Student: Which surface of the target does this antibody Fv cover? The target is a DUF2190 family protein.

Target sequence: MSFTNYLEQKVLDHVFGAGTYAKPTLYAALFTTATGEAGGGTEVSGGGYARQPIGAMTVSGTAPTQAVNASTFEFPVATADWGTITHAAIFDAPTGGNMLDHAPLAASKRIDNGDVFRFPAGAIKVTLE

Starting heavy and light chains: VH: EVQLVESGGGLVQPGKSLKLSCEASGFTFSDVGMHWVRQAPGRGLESVAYILRDGSRQKYADAVKGRFTVSRDNAKNLLFLQMNILKSEDTAMYYCARELELIYYWGQGTMVTVSS VL: DIQMTQSPSSLPASLGDRVTINCQASQDTEGFLNWYQQKPGKAPKLLIYYADELADGVPSRFSGSGSGRDSSFTISSLESEDIGSYYCQQHYGSLDTFGPGTKLEIK

The predicted pose of the binder on its target:
Amino acid sequence: MSFTNYLEQKVLDHVFGAGTYAKPTLYAALFTTATGEAGGGTEVSGGGYARQPIGAMTVSGTAPTQAVNASTFEFPVATADWGTITHAAIFDAPTGGNMLDHAPLAASKRIDNGDVFRFPAGAIKVTLE
Amino acid sequence: EVQLVESGGGLVQPGKSLKLSCEASGFTFSDVGMHWVRQAPGRGLESVAYILRDGSRQKYADAVKGRFTVSRDNAKNLLFLQMNILKSEDTAMYYCARELELIYYWGQGTMVTVSS
Amino acid sequence: DIQMTQSPSSLPASLGDRVTINCQASQDTEGFLNWYQQKPGKAPKLLIYYADELADGVPSRFSGSGSGRDSSFTISSLESEDIGSYYCQQHYGSLDTFGPGTKLEIK
Repeated sequence: MSFTNYLEQKVLDHVFGAGTYAKPTLYAALFTTATGEAGGGTEVSGGGYARQPIGAMTVSGTAPTQAVNASTFEFPVATADWGTITHAAIFDAPTGGNMLDHAPLAASKRIDNGDVFRFPAGAIKVTLE
Repeated sequence: EVQLVESGGGLVQPGKSLKLSCEASGFTFSDVGMHWVRQAPGRGLESVAYILRDGSRQKYADAVKGRFTVSRDNAKNLLFLQMNILKSEDTAMYYCARELELIYYWGQGTMVTVSS
Repeated sequence: DIQMTQSPSSLPASLGDRVTINCQASQDTEGFLNWYQQKPGKAPKLLIYYADELADGVPSRFSGSGSGRDSSFTISSLESEDIGSYYCQQHYGSLDTFGPGTKLEIK
């Protein structure tokens, strides 16, 4: 649920400052070690892993306001062990790019060869109060 | 207004095939996954099939694996269920449903009766 | 697949009663659990989503609660229009699954 320092600066500059921030295409990424406000952590690599586009998100509610993924999406079938997934993050690119948001999973999940990691509809929640 | 309209149901003999269609309107069809859910007369709800928003993967209940195929045409806002080798146990009202966030939005259903 | 059970399977009740229906999943659904009402000959109607959130237009006498594998659905004061069948449904797993249903009847 936590915005990174990068996203905080972009949002404030867009709304209150002189800069603009174009709406990025959002990608979900999986991590085996903790992420932080400045980024960091160990992203899954190899074994057929690739970040996945989140697709449409629905914004609703007041105090708090939430954005959630509109539909279920899945990562590629693992072709080697990915390890134990402990955190997820939102990036603005399919590789590289900037981390926009991150959170620990509610429960860590082991992904071995042949497994699929999925986000059900509504599983990604970005909340502002 | 969101609408889901199923068609293609009817009376068929065991071992035969039917293809169900669902026409969607009032939302961006390619943004969401789609479900087929059935209900036998006097019985509970049973998920039959699911297809991801882009059609790349399909999921099936054990009772229908190998016999039913779910597909979608995102350009035409159509969802399909090809039902082969129909059995009397497949007799049910078949609903298409849209997944949005945590919520199903349901069509009116189309009745399939499998009887010799 | 995640297996779902409900109790009771049939529930005779009087108008004005507080009614509770229980649902258990074979694994933690992480709050991805809905409650539906179905009237004979009609498509199911969503009442509760995300275990405890009231759907738009649904009267406040309906509520849901629960955590982990266990969830419950309550009607605080039964009205005649509440007769029908009630289903819990998870959509955490690869394929969504429903409980077997509870038939709510006026006795």

Tutor: It covers a patch of loops and neighboring strands. The heavy chain lies across the target loop from A70 to F75 and reaches P53 and I54, while the light chain meets target K109 and the stretch from R118 to K125. Numbering is sequential along each chain. Every structure and binding effect discussed here is computed, not measured.

Student: What does light S94T do?

Tutor: It ranks worse than the start and is dropped. Serine and threonine at this CDR-L3 position both only graze target R118. Elsewhere, heavy G33 loses its backbone hydrogen bond to target S71, and heavy E99 loses one to the backbone of target T72. The added methyl group may shift the fit indirectly.

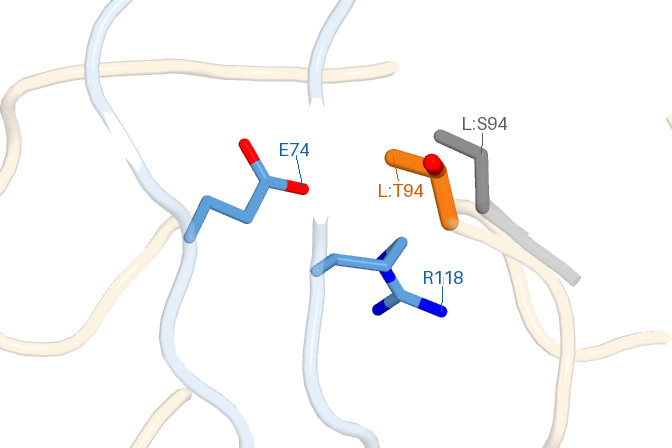
Light S94T is shown near target E74 and R118, with the old side chain gray, the new one orange and target residues blue. Throughout, dashed lines are the polar contacts of just the one model drawn; some don't hold up in repeat predictions, and the text doesn't count them.

Student: How about heavy L102Y?

Tutor: Computed binding goes up, making this the best design so far. The CDR-H3 leucine hardly reaches target A121. Tyrosine rests against target G122 and hydrogen-bonds to its backbone and to target K125, while heavy E99 gains a hydrogen bond to target S71. A longer side chain with a polar tip probably reaches partners that leucine cannot in this setting.

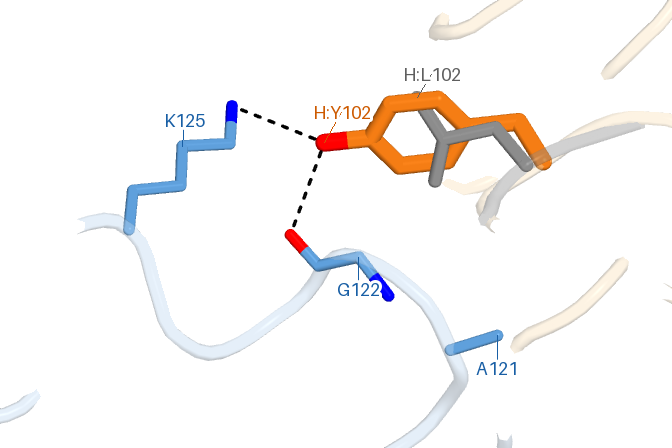
Heavy L102Y is shown with target A121, G122 and K125.

Student: Suppose that design takes heavy Y50L, heavy R57Q and light G93V.

Tutor: That is a large predicted loss, with no reliable placement of the binder, so none is kept. Beforehand, heavy R57 in CDR-H2 lies against target E74, forms a salt bridge with it and hydrogen-bonds to the backbone of target F75. Heavy Y50 only brushes target S71 and T72, as light G93 does target R118. Neutral glutamine cannot keep the salt bridge, a plausible cause, but the substitutions are not tested separately.

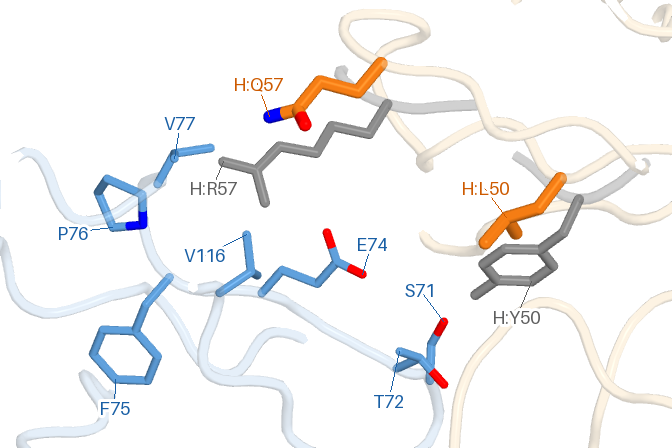
Heavy R57Q and Y50L are overlaid on the earlier pose near target S71, T72, E74 and F75.

Student: And heavy R53T, R57K and E99Q together?

Tutor: The design ranks far worse and is set aside. It has no dependable pose, so only the old contacts offer clues. Heavy R53 hydrogen-bonds to the backbone of target P53 and I54 and leans on F73. Heavy R57 pairs with target E74, and heavy E99 in CDR-H3 hydrogen-bonds to target S71 and T72. Threonine is much shorter than arginine, lysine offers fewer hydrogen-bond donors, and glutamine lacks glutamate's charge. Any of these could matter.

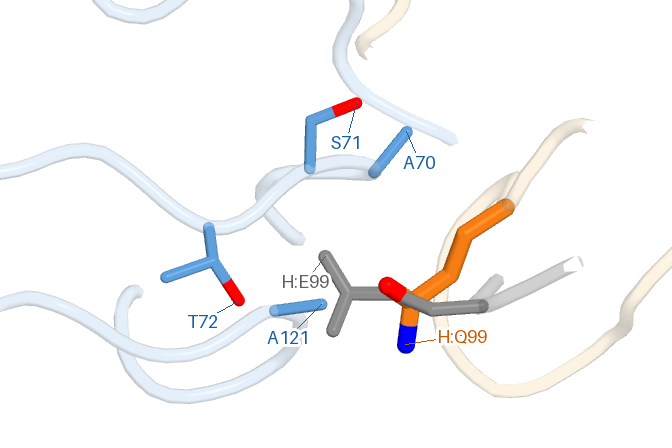
Heavy E99Q is shown with target A70, S71, T72 and A121.

Student: What happens with heavy L100Y alone?

Tutor: Computed binding is essentially unchanged, so the best design so far stands. Leucine contacts target A70, and tyrosine covers both A70 and T58. However, heavy E101 gives up its own contact with target T58, so the ring may simply take over a neighbor's job.

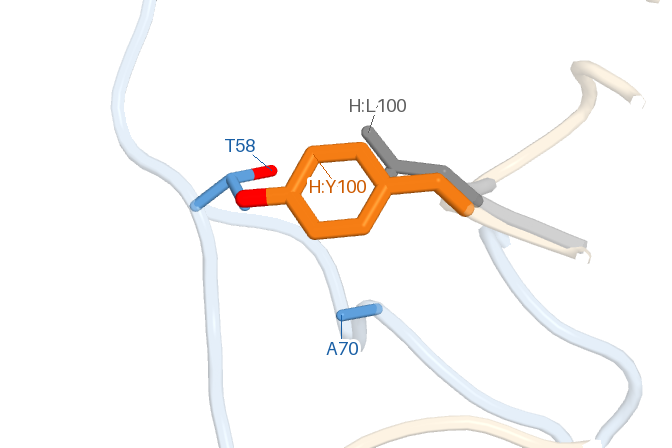
Heavy L100Y is shown beside target T58 and A70.

Student: What if heavy L100Y comes with heavy E101G and light H91G?

Tutor: That combination ranks better, and all three are carried forward. Heavy Y100 again covers target T58 and A70. Heavy G101 loses glutamate's contacts with target T58 and V68 but keeps the backbone-to-backbone hydrogen bond with A70, which needs no side chain. Light H91 only skims target T72, P120 and A121, and glycine skims just P120. Heavy V32 now settles against target A70 and S71. Removing bulk may let the loops seat more closely, though neither glycine can be credited individually.

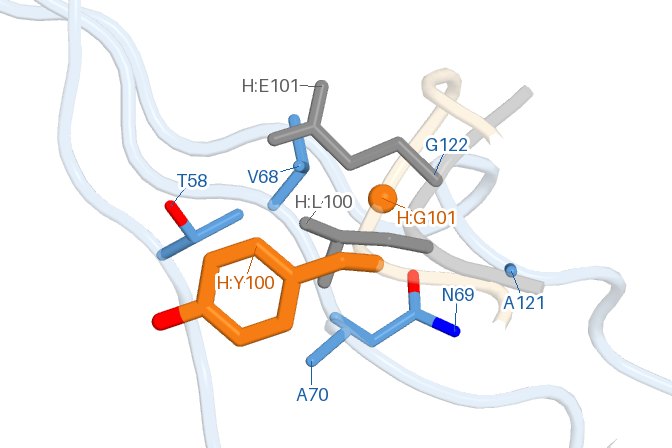
Heavy E101G and L100Y are shown near target T58, V68, N69 and A70.

Student: How does light T29I fare?

Tutor: It ranks about the same and is not adopted. Neither residue at this CDR-L1 position makes lasting contact with the target. Heavy R53 gains contact with target F73, while heavy E99 loses a hydrogen bond to target T72 and its contact with A121. Those shifts may offset each other.

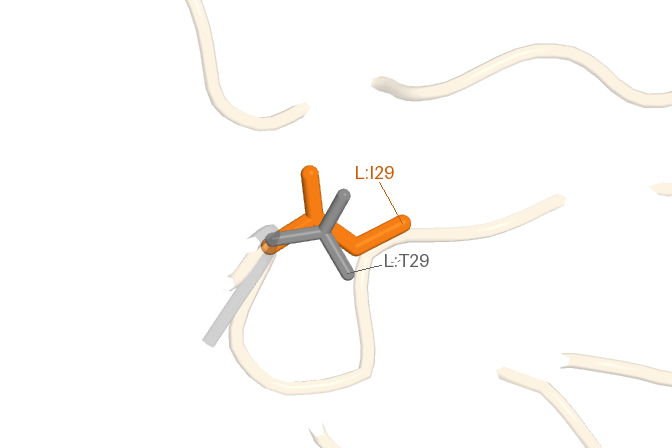
Light T29I is shown with no target residue near enough to draw.

Student: What about heavy E99K with light Y49S and G93D?

Tutor: Computed binding goes down sharply, and the set is discarded. The binder takes a different pose. Heavy E99 hydrogen-bonds to target S71 and T72, whereas lysine finds no stable partner. Light Y49, in the framework, loses its faint touch on target Q66 as serine. Light G93D trades a backbone hydrogen bond to target R118 for a salt bridge with target K109. Lysine cannot accept hydrogen bonds as glutamate does, so the charge reversal is a reasonable suspect, though not an isolated one.

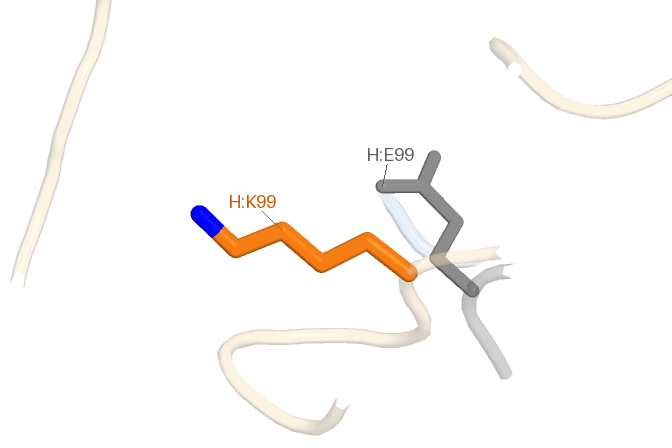
Heavy E99K is shown with the old binder overlaid on the new pose and no target residue within drawing range.

Student: And heavy E99Y by itself?

Tutor: It is computed to be strongly unfavorable and is rejected. No trustworthy pose emerges. Glutamate fits against target S71 and A121 and hydrogen-bonds to S71, T72 and the T72 backbone. A carboxylate suits such hydroxyl and backbone donors, and a bulky ring with one hydroxyl probably cannot reproduce that network.

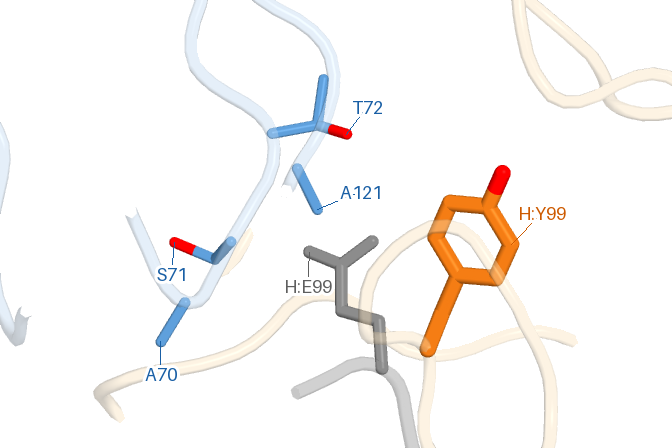
Heavy E99Y is shown among target A70, S71, T72 and A121.

Student: What comes of heavy R53K, heavy G101E and light G93S?

Tutor: They bring a large predicted loss and are left behind. The new contacts are unknown because the binder cannot be placed with confidence. Previously, heavy R53 bonds to the backbone of target P53 and I54, while heavy G101 and light G93 use their own backbones to bond to target A70 and R118, respectively. Lysine may not bridge as arginine does, and new side chains may crowd the glycine sites. Still, earlier designs accommodate heavy E101, and the cause is unresolved.

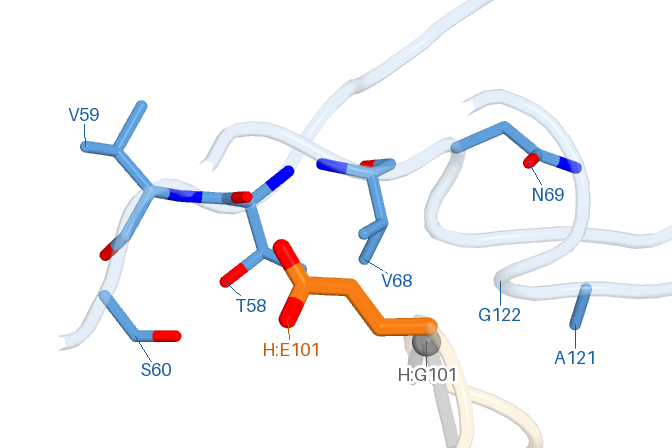
Heavy G101E is overlaid on the earlier pose near target T58, V68, N69 and A121.

Student: How about heavy M34S, heavy Y102P and light E30D?

Tutor: This is a predicted gain, and all three join the best design so far. By this stage heavy Y102 has lost its earlier hydrogen bonds and only grazes target S60 and Q66. Proline lightly touches target V68, A121 and G122. Heavy position 34 has no persistent target contact either way, and light E30D moves a faint contact from target A107 and K109 to A106. The clearest change is that light Y50 now presses against target G122 and K125. The benefit may come indirectly through loop shape, but no single substitution can claim it.

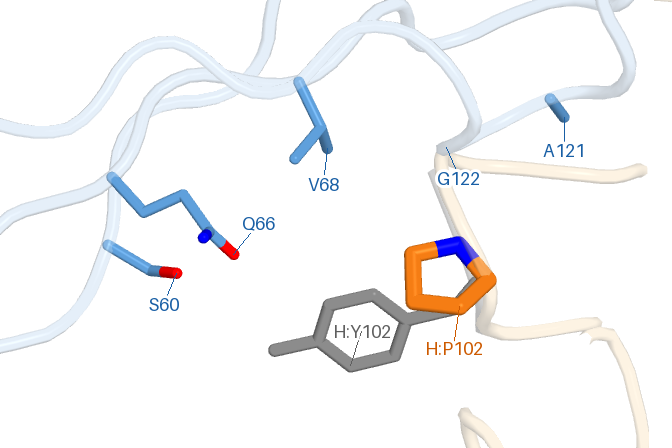
Heavy Y102P is shown with target S60, Q66, V68, A121 and G122.

Student: What does heavy E99M do in that design?

Tutor: It ranks far worse, with no convincing pose, so glutamate stays. Methionine is flexible and roughly similar in size but cannot replace the hydrogen bonds to target S71 and T72. This suggests that filling the space is not enough.

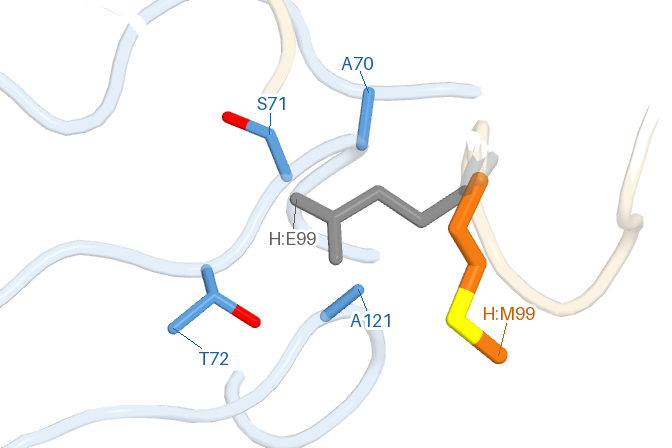
Heavy E99M is shown next to target A70, S71, T72 and A121.

Student: And heavy R53Q?

Tutor: Computed binding goes down, so arginine is retained. Its hydrogen bonds to the backbone of target P53 and I54 disappear, and glutamine merely brushes target S71. Reaching those backbone carbonyls probably depends on arginine's length and broad donor group.

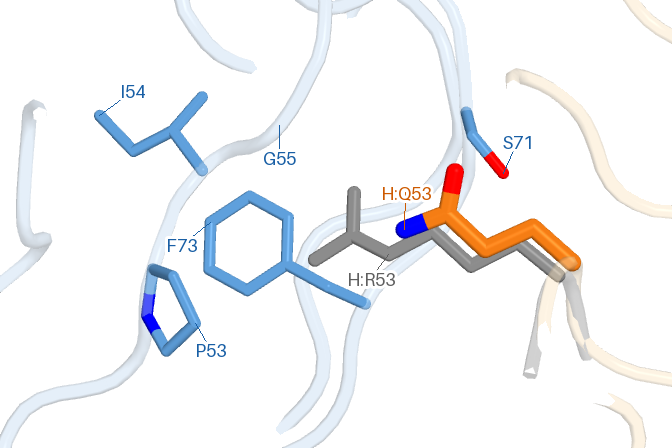
Heavy R53Q is shown with target P53, I54, G55, S71 and F73.

Student: What about heavy Y100V with light Y92L and G93Y?

Tutor: The set is computed to be highly unfavorable and is not kept. Heavy V100 loses tyrosine's contacts with target T58 and A70. Light L92 still lies against target K109 but lacks tyrosine's hydrogen bond to it. Light G93 only skims target R118 here, and tyrosine adds just glancing contacts with K109 and R110. Heavy V32 also loses contact with target S71. These losses may add up, but their shares are unknown.

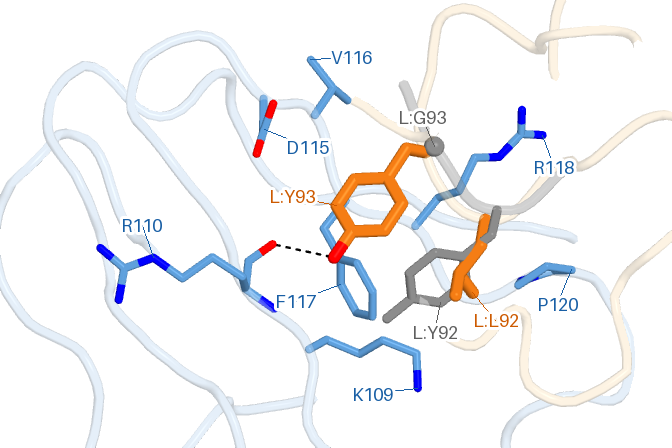
Light Y92L and G93Y are shown near target K109, R110 and R118, with the old binder overlaid on the new pose.

Student: Which design is best overall?

Tutor: The one carrying heavy M34S, L100Y, E101G and L102P with light E30D and H91G. It ranks far better than the start, and its interface is predicted with confidence.

Final sequences: VH: EVQLVESGGGLVQPGKSLKLSCEASGFTFSDVGSHWVRQAPGRGLESVAYILRDGSRQKYADAVKGRFTVSRDNAKNLLFLQMNILKSEDTAMYYCAREYGPIYYWGQGTMVTVSS VL: DIQMTQSPSSLPASLGDRVTINCQASQDTDGFLNWYQQKPGKAPKLLIYYADELADGVPSRFSGSGSGRDSSFTISSLESEDIGSYYCQQGYGSLDTFGPGTKLEIK

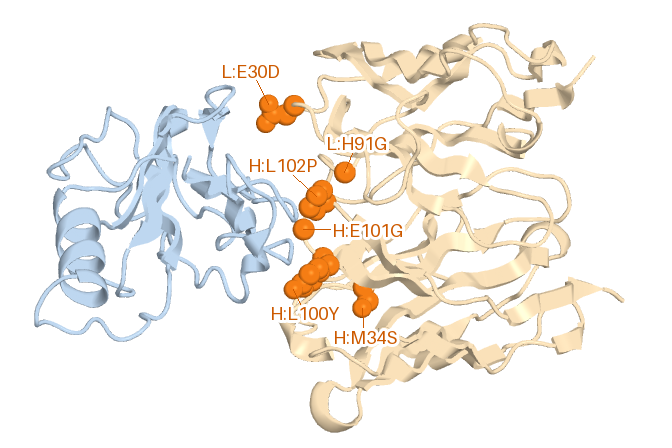
The whole final complex is shown with the target pale blue, the binder pale orange and side chains that differ from the start as orange spheres.

Student: So what does this target want from a binder?

Tutor: The predictions most clearly favor glutamate at heavy 99, bonding to target S71 and T72, and arginine at heavy 53, reaching the backbone of target P53 and I54. Tyrosine or methionine at the former and glutamine at the latter are each unfavorable alone.

With less direct evidence, they favor positive heavy R57 and K59 beside target E74, tyrosine at heavy 100 over target T58 and A70, and glycines at heavy 101 and light 91. Aromatic light F32, Y50 and Y92 cover target G122, A123, K125 and K109. Heavy 102 seems to depend on its surroundings, with tyrosine helping early and proline present in the best design.

The predictions argue against trading away the polar anchors. They also suggest caution about adding a side chain at light G93, although every design that does so changes other positions too.